# Substitutions in a nanobody directed at a helical protein surface

A histidine lay within the site considered here, sharing a largely helical surface with hydrophobic side chains, small polar residues and glutamates. The target was a dATP/dGTP diphosphohydrolase N-terminal domain-containing protein, possibly represented by a single domain, and the binder was a nanobody.

Target sequence: MNNVDETLRQRGLRYGSYSDVSELTVELFGAISEKMEGRQEFEPYHIEALHMICNKIARAVCGDPMYADNWHDIAGYAKLVENEIEAAKV

Starting nanobody: EVQLVESGGGLVQPGGSLRLSCAASDYTFIIYWMGWYRQAPGKGREFVAAIFINGFTLYADSVKGRFTISRDNSKNTVYLQMNSLRAEDTAVYYCAASEGGFLSPDYWGQGTQVTVSS

Computed backbone of the complex, before any changes:
Amino acid sequence: MNNVDETLRQRGLRYGSYSDVSELTVELFGAISEKMEGRQEFEPYHIEALHMICNKIARAVCGDPMYADNWHDIAGYAKLVENEIEAAKV
Amino acid sequence: EVQLVESGGGLVQPGGSLRLSCAASDYTFIIYWMGWYRQAPGKGREFVAAIFINGFTLYADSVKGRFTISRDNSKNTVYLQMNSLRAEDTAVYYCAASEGGFLSPDYWGQGTQVTVSS
Repeated sequence: MNNVDETLRQRGLRYGSYSDVSELTVELFGAISEKMEGRQEFEPYHIEALHMICNKIARAVCGDPMYADNWHDIAGYAKLVENEIEAAKV
Repeated sequence: EVQLVESGGGLVQPGGSLRLSCAASDYTFIIYWMGWYRQAPGKGREFVAAIFINGFTLYADSVKGRFTISRDNSKNTVYLQMNSLRAEDTAVYYCAASEGGFLSPDYWGQGTQVTVSS
């Protein structure tokens, strides 16, 4: 096992394997985007945040659920959307 | 490192059509989305369209109903069909992708010029 393989193994323990994370991300965002069809229009910032939140959920589920940065990032994307909504009120 | 190669730009009259393509190669990560940005002279790059790996699409308001983004599942290639072209569509069009969000792309093509004039 070389240094690259060990680095990937350590990331797998914390963030989950790349294939597991990407598969779940695609599945989660697929379910969300399916429900958007024929409904209210969404702004690009809604879509970006939803997609990135799906990815952070996948990392938390497939990796170490005690790794706080995944949860911090979810809160950050949600806050970005809130900020855009508040800015639109002016 | 991912390579994005655009083609299909050119000169067209108002009301005309063009089809852009972008092929992705040399990637070691899943490409969740591919898309197009454009940059008119003296302006910043602006979002045009994106297609996600599951087929979900979104468009800037200025191009809705006129432009269609699509993906060739077998080639990891995206297309932008541009119809009813207007002078304000004149720009360099960039293919874009990232490992993450589509509003801050990590990877860009070299750009292809689209000019709409009489």

All structures were computed rather than measured, and every outcome was a computational prediction drawn from them. Each candidate was made from, and compared with, the best design so far, called the template. Residues were numbered sequentially along each chain, without an antibody numbering scheme.

## 1. Position 102

The first substitution was F to P at position 102, in CDR3. The phenylalanine had rested against target P44, I47 and E48, with a backbone hydrogen bond to E48. The candidate ranked better and became the template.

Proline retained contact with I47 and E48 but lost that bond. Binder W33 now met target F29 and I47 and hydrogen-bonded to H51, while binder F52 left I47 and H51. A smaller, more rigid residue may have let W33 settle against the helices.

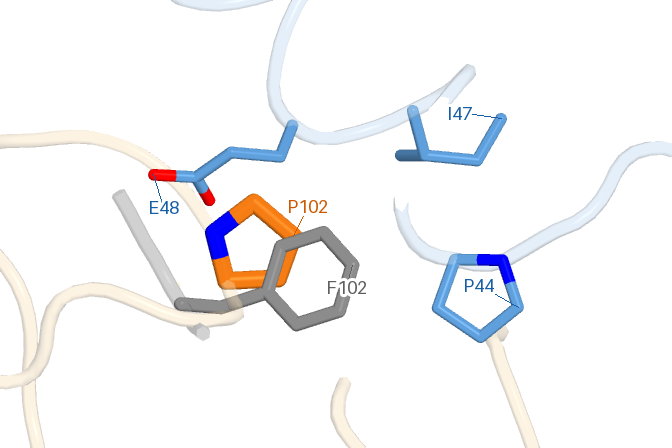
F to P at position 102, with the old side chain gray, the new one orange and target P44, I47 and E48 blue. Dashes in these pictures mark polar contacts in a single prediction; the text counts only contacts that most of the models share.

## 2. Positions 101 and 104

Two CDR3 substitutions were combined, G to D at position 101 and S to I at position 104. The glycine had grazed target E48, H51 and M52, and the serine had hydrogen-bonded to E48. The pair ranked far worse.

No reliable binding geometry emerged. Aspartate may have crowded the interface, and isoleucine could not replace the serine's hydroxyl, but this candidate did not separate their effects.

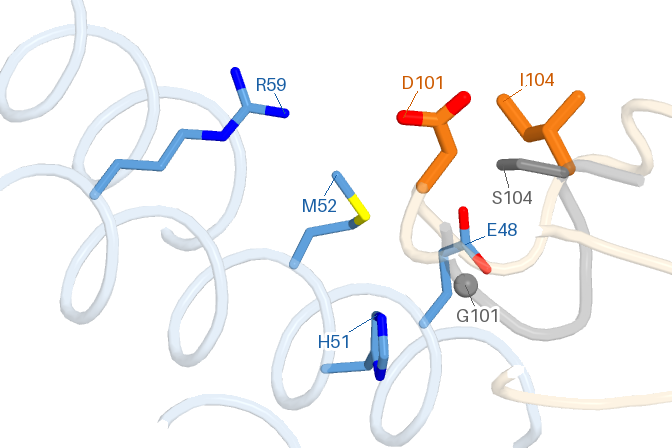
G to D at position 101 and S to I at position 104, overlaid on the template's pose near target E48, H51, M52 and R59.

## 3. Position 31

I to L at position 31 altered a CDR1 residue that had no persistent contact with the target. This gave a better predicted binder, and the substitution was kept. Leucine made no lasting contact either, so the contacts left the gain unexplained.

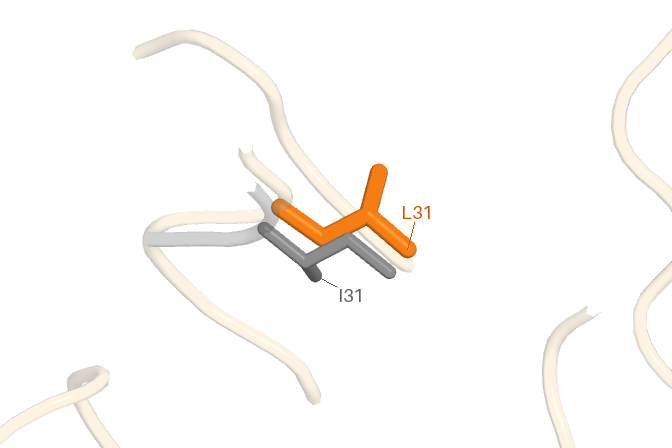
I to L at position 31, with no target residue near enough to be drawn.

## 4. Positions 32 and 58

Y to M at position 32 accompanied L to I at position 58. The tyrosine, in CDR1, had covered target S22, T25, V26 and H51; the leucine, in CDR2, had met P44 and I47. Together the substitutions were expected to enhance affinity, and both entered the template.

Each new residue kept its predecessor's partners, while binder P102 lost contact with target I47. Flexible methionine or branched isoleucine may have fitted more closely, but neither could be credited alone.

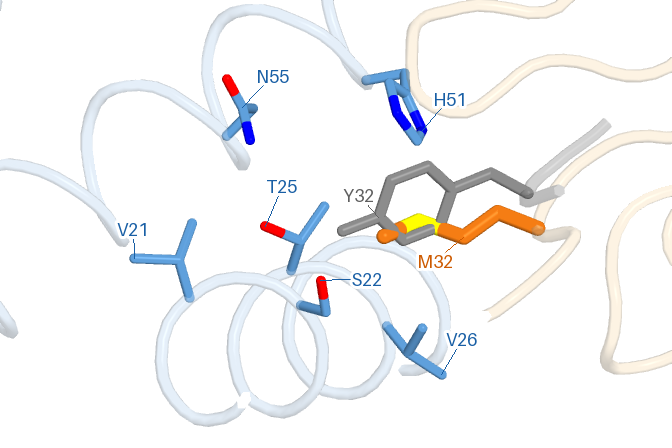
Y to M at position 32, shown with target S22, T25, V26, H51 and their neighbours.

## 5. Position 32

M to N at position 32 replaced the side chain lying across target S22, T25, V26 and H51. The result was a much poorer predicted binder, with no dependable placement on the target. Short, polar asparagine probably could not cover this patch as methionine and tyrosine had.

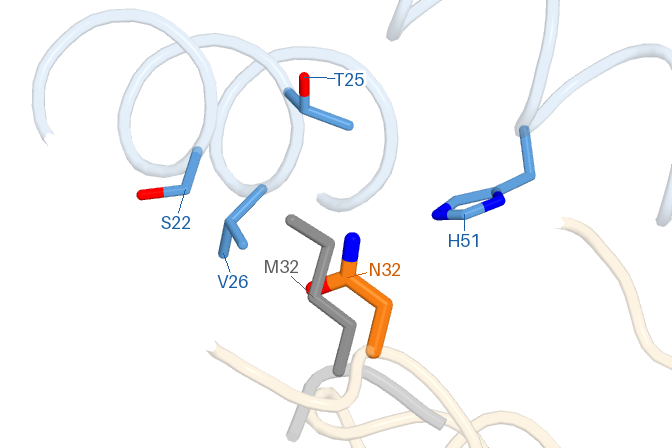
M to N at position 32, beside target S22, T25, V26 and H51.

## 6. Position 103

In CDR3, L to I at position 103 changed a residue that touched target P44 and E48 and bonded to E48 through its backbone. The candidate ranked worse.

These interactions all survived, and binder P102 regained target I47, so the contacts offered no explanation. Branching nearer the backbone may have suited the loop less well.

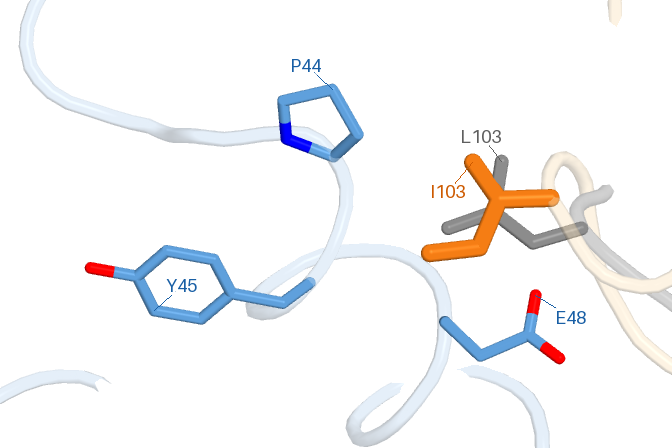
L to I at position 103, beside target P44, Y45 and E48.

## 7. Positions 59 and 101

Y to N at position 59, in CDR2, was paired with G to N at position 101. The tyrosine had only brushed target P44, and the glycine E48, H51 and M52. Affinity was expected to fall sharply.

The complex could not be modelled with confidence. A side chain at 101 may have obstructed the approach, although loss of the tyrosine could also have contributed.

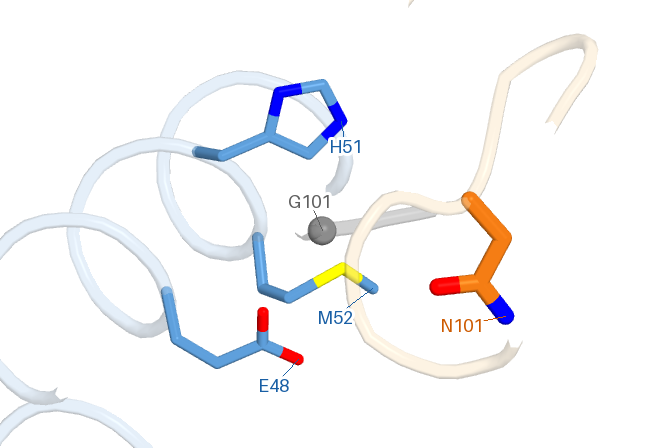
G to N at position 101, overlaid on the template's pose near target E48, H51 and M52.

## 8. Position 52

F to N at position 52 exchanged a CDR2 ring that lay against target V26 and F29. This candidate ranked far below the template and had no credible bound arrangement. A small amide was presumably a poor partner for these nonpolar side chains.

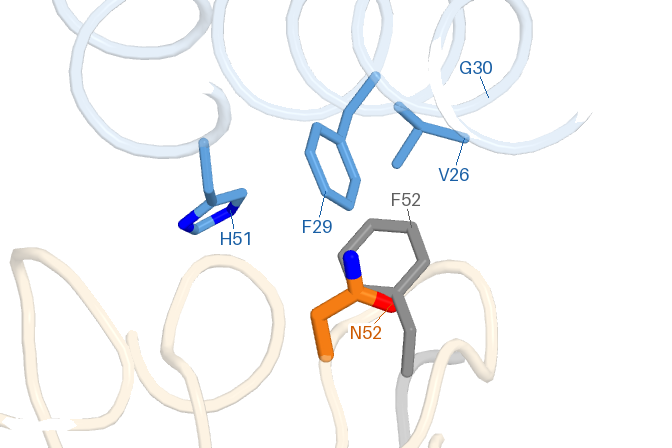
F to N at position 52, beside target V26, F29, G30 and H51.

## 9. Positions 29 and 32

CDR1 received both F to P at position 29 and M to F at position 32. Binder F29 had leaned on target Y18, and binder M32 on S22, T25, V26 and H51. Together the substitutions made a far poorer predicted binder.

Proline had no stable partner, and the new phenylalanine met target F29 and H51. Binder W33 no longer nestled against H51, and binder F52 left V26. The nanobody appeared to have shifted, for which either substitution might have been responsible.

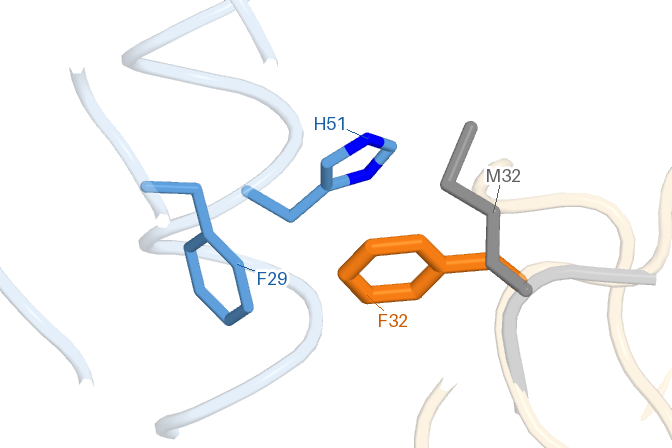
M to F at position 32 near target F29 and H51, with the old binder superposed on the new pose.

## 10. Position 56

F to V at position 56 concerned a CDR2 ring in contact with target F29, S33, M36 and I47. A large reduction in affinity was predicted.

Valine only skimmed target F29 and S33. Binder F52 gained H51, but binder F29 lost Y18 and binder M32 lost S22 and T25. Valine was probably too short to fill this mostly hydrophobic patch, and the disturbance seemed to reach CDR1.

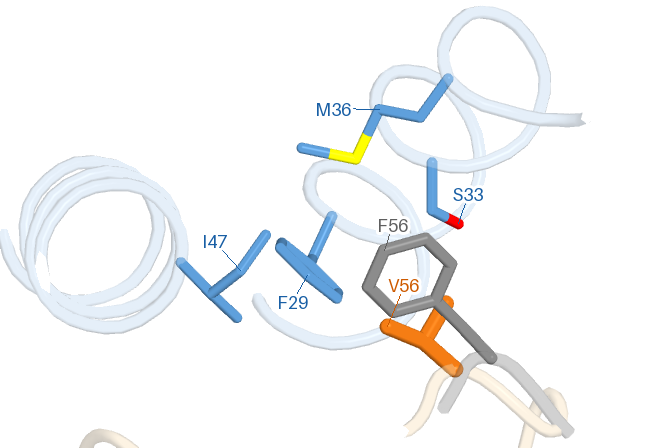
F to V at position 56, beside target F29, S33, M36 and I47.

## 11. Position 29

F to P at position 29 was next made alone, replacing the ring that met target Y18. It ranked far worse and yielded no trustworthy complex.

Proline alone was thus damaging, plausibly by removing an aromatic contact and constraining CDR1. The separate effect of phenylalanine at 32 remained unknown.

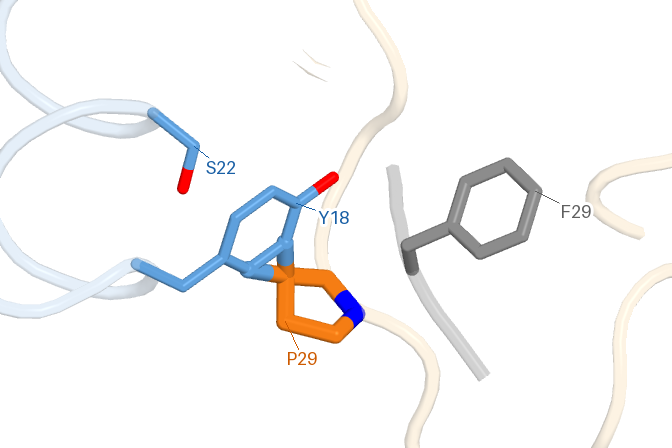
F to P at position 29, beside target Y18 and S22.

## 12. Position 101

G to D at position 101 was also tested alone, where glycine lightly touched target E48, H51 and M52. The candidate was a much poorer predicted binder, and its position on the target was uncertain.

Aspartate therefore did harm without any change at 104. Lack of room was a likely cause, perhaps compounded by repulsion from E48.

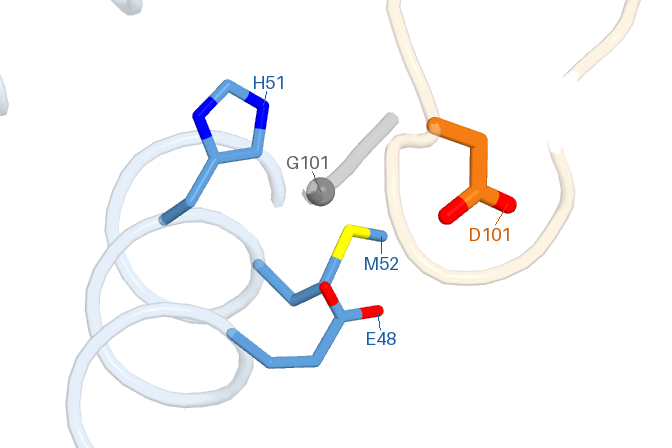
G to D at position 101, overlaid on the template's pose near target E48, H51 and M52.

## 13. Position 52

With M in place of F at position 52, the residue facing target V26 and F29 remained hydrophobic. The substitution was expected to reduce affinity, though less severely than asparagine.

Methionine kept both partners and reached H51, but binder I53 lost V26 and binder N54 lost its hydrogen bond to S33. Nonpolar bulk seemed to compensate only partly for a ring that may have braced CDR2.

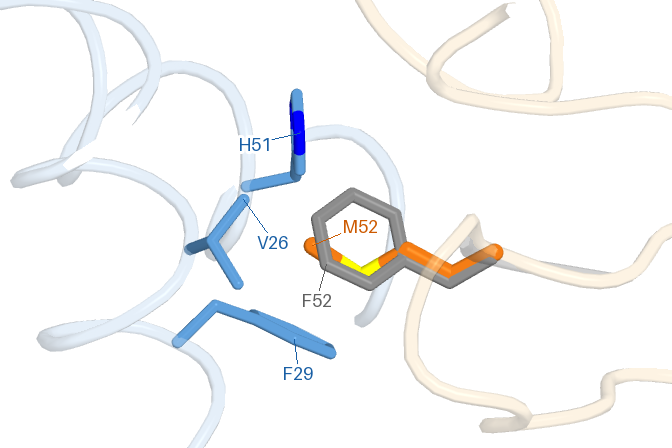
F to M at position 52 near target V26, F29 and H51, with the old binder superposed on the new pose.

## 14. Position 101

G to L at position 101 placed a hydrophobic residue where glycine had skirted target E48, H51 and M52. It ranked far worse.

Leucine engaged target M52, but binder M32 lost H51 and binder S104 lost its bond to E48. Binder D61 also moved away from the like-charged target E43. Since acidic, polar and nonpolar replacements had all accompanied large losses, glycine's small size or backbone freedom was probably what mattered.

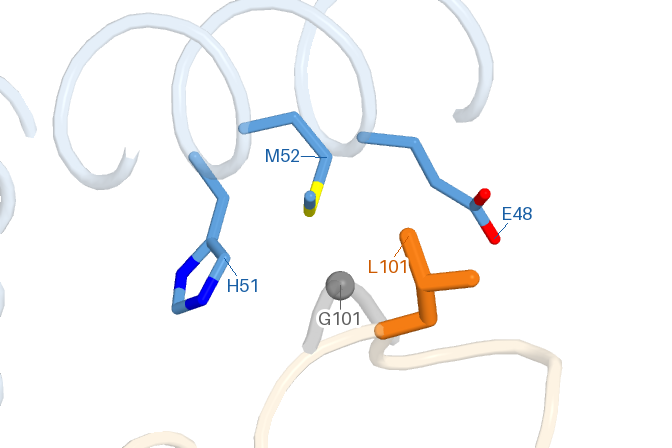
G to L at position 101, beside target E48, H51 and M52.

## 15. Position 102

P to L at position 102 replaced the proline resting against target E48. Predicted binding was much poorer.

Leucine met P44 and I47 and bonded to E48 through its backbone, much as the original phenylalanine had. Elsewhere in the binder, F52 regained target H51, but W33 no longer nestled against it, G100 lost its backbone bond to it, and M32 left target T25. Larger residues at 102 apparently compromised the arrangement around the histidine.

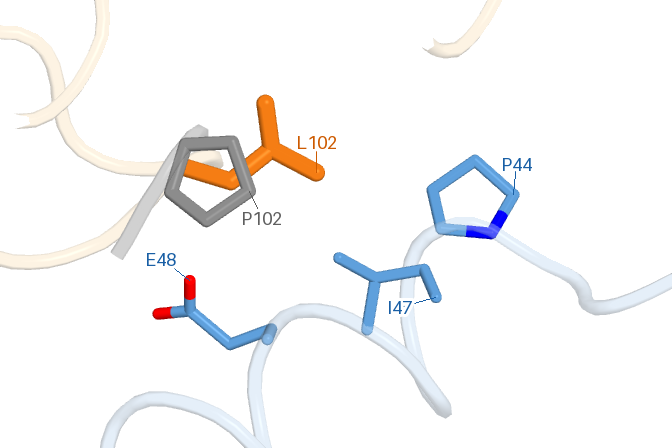
P to L at position 102, beside target P44, I47 and E48.

## 16. Position 58

I to F at position 58 enlarged the side chain facing target P44 and I47. The candidate ranked below the template. Its partners were unchanged, leaving the cause unclear, although a ring may have fitted less comfortably than an aliphatic chain.

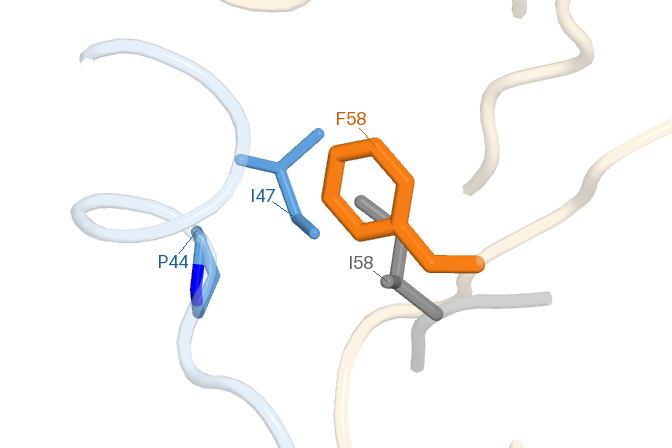
I to F at position 58, beside target P44 and I47.

## 17. Position 29

F to W at position 29 enlarged the ring adjoining target Y18. This was expected to reduce affinity greatly, and no convincing complex was obtained. Taken with proline, the result suggested a need for phenylalanine's particular size and shape, perhaps to support CDR1 itself.

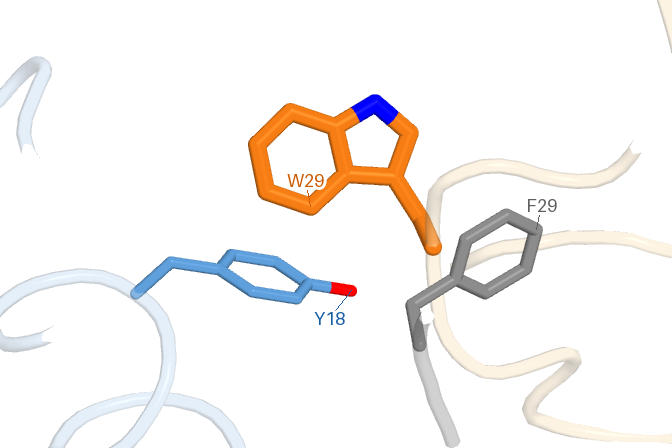
F to W at position 29, beside target Y18.

## The resulting design and the target's preferences

The best design was candidate 4, which carried P102, L31, M32 and I58. It ranked far better than the starting nanobody, and its interface was predicted with moderate confidence.

Final nanobody: EVQLVESGGGLVQPGGSLRLSCAASDYTFILMWMGWYRQAPGKGREFVAAIFINGFTIYADSVKGRFTISRDNSKNTVYLQMNSLRAEDTAVYYCAASEGGPLSPDYWGQGTQVTVSS

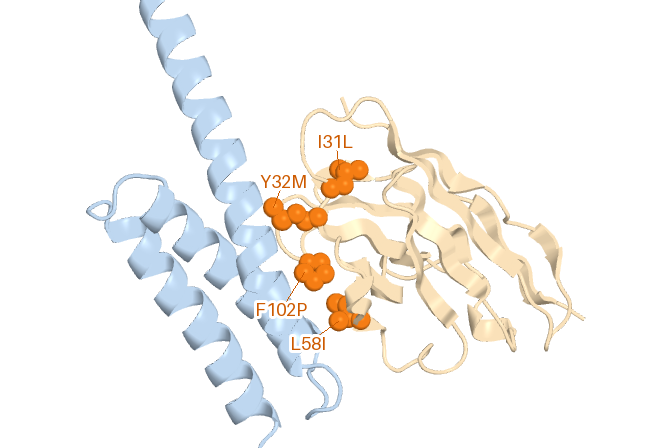
The final complex, with the target pale blue, the binder pale orange and side chains differing from the start as orange spheres.

The predictions favored hydrophobic coverage of the helices, with phenylalanines at binder positions 52 and 56 against target F29 and its neighbours, and another at binder position 29 beside Y18. They also favored a long, largely nonpolar residue at 32, an aliphatic one at 58, and leucine at 31 and 103. Target H51 was met by binder W33 and the G100 backbone, and target E48 by the S104 hydroxyl and L103 backbone. Compact G101 and P102 appeared to accommodate this hydrogen bonding.

The changes to avoid, on these predictions, were replacement of the glycine at 101, a larger residue at 102, short polar residues at 32 or 52, a smaller residue at 56, phenylalanine at 58, and proline or tryptophan at 29. New contacts at a substituted position were generally not favored when they came at the expense of established ones nearby.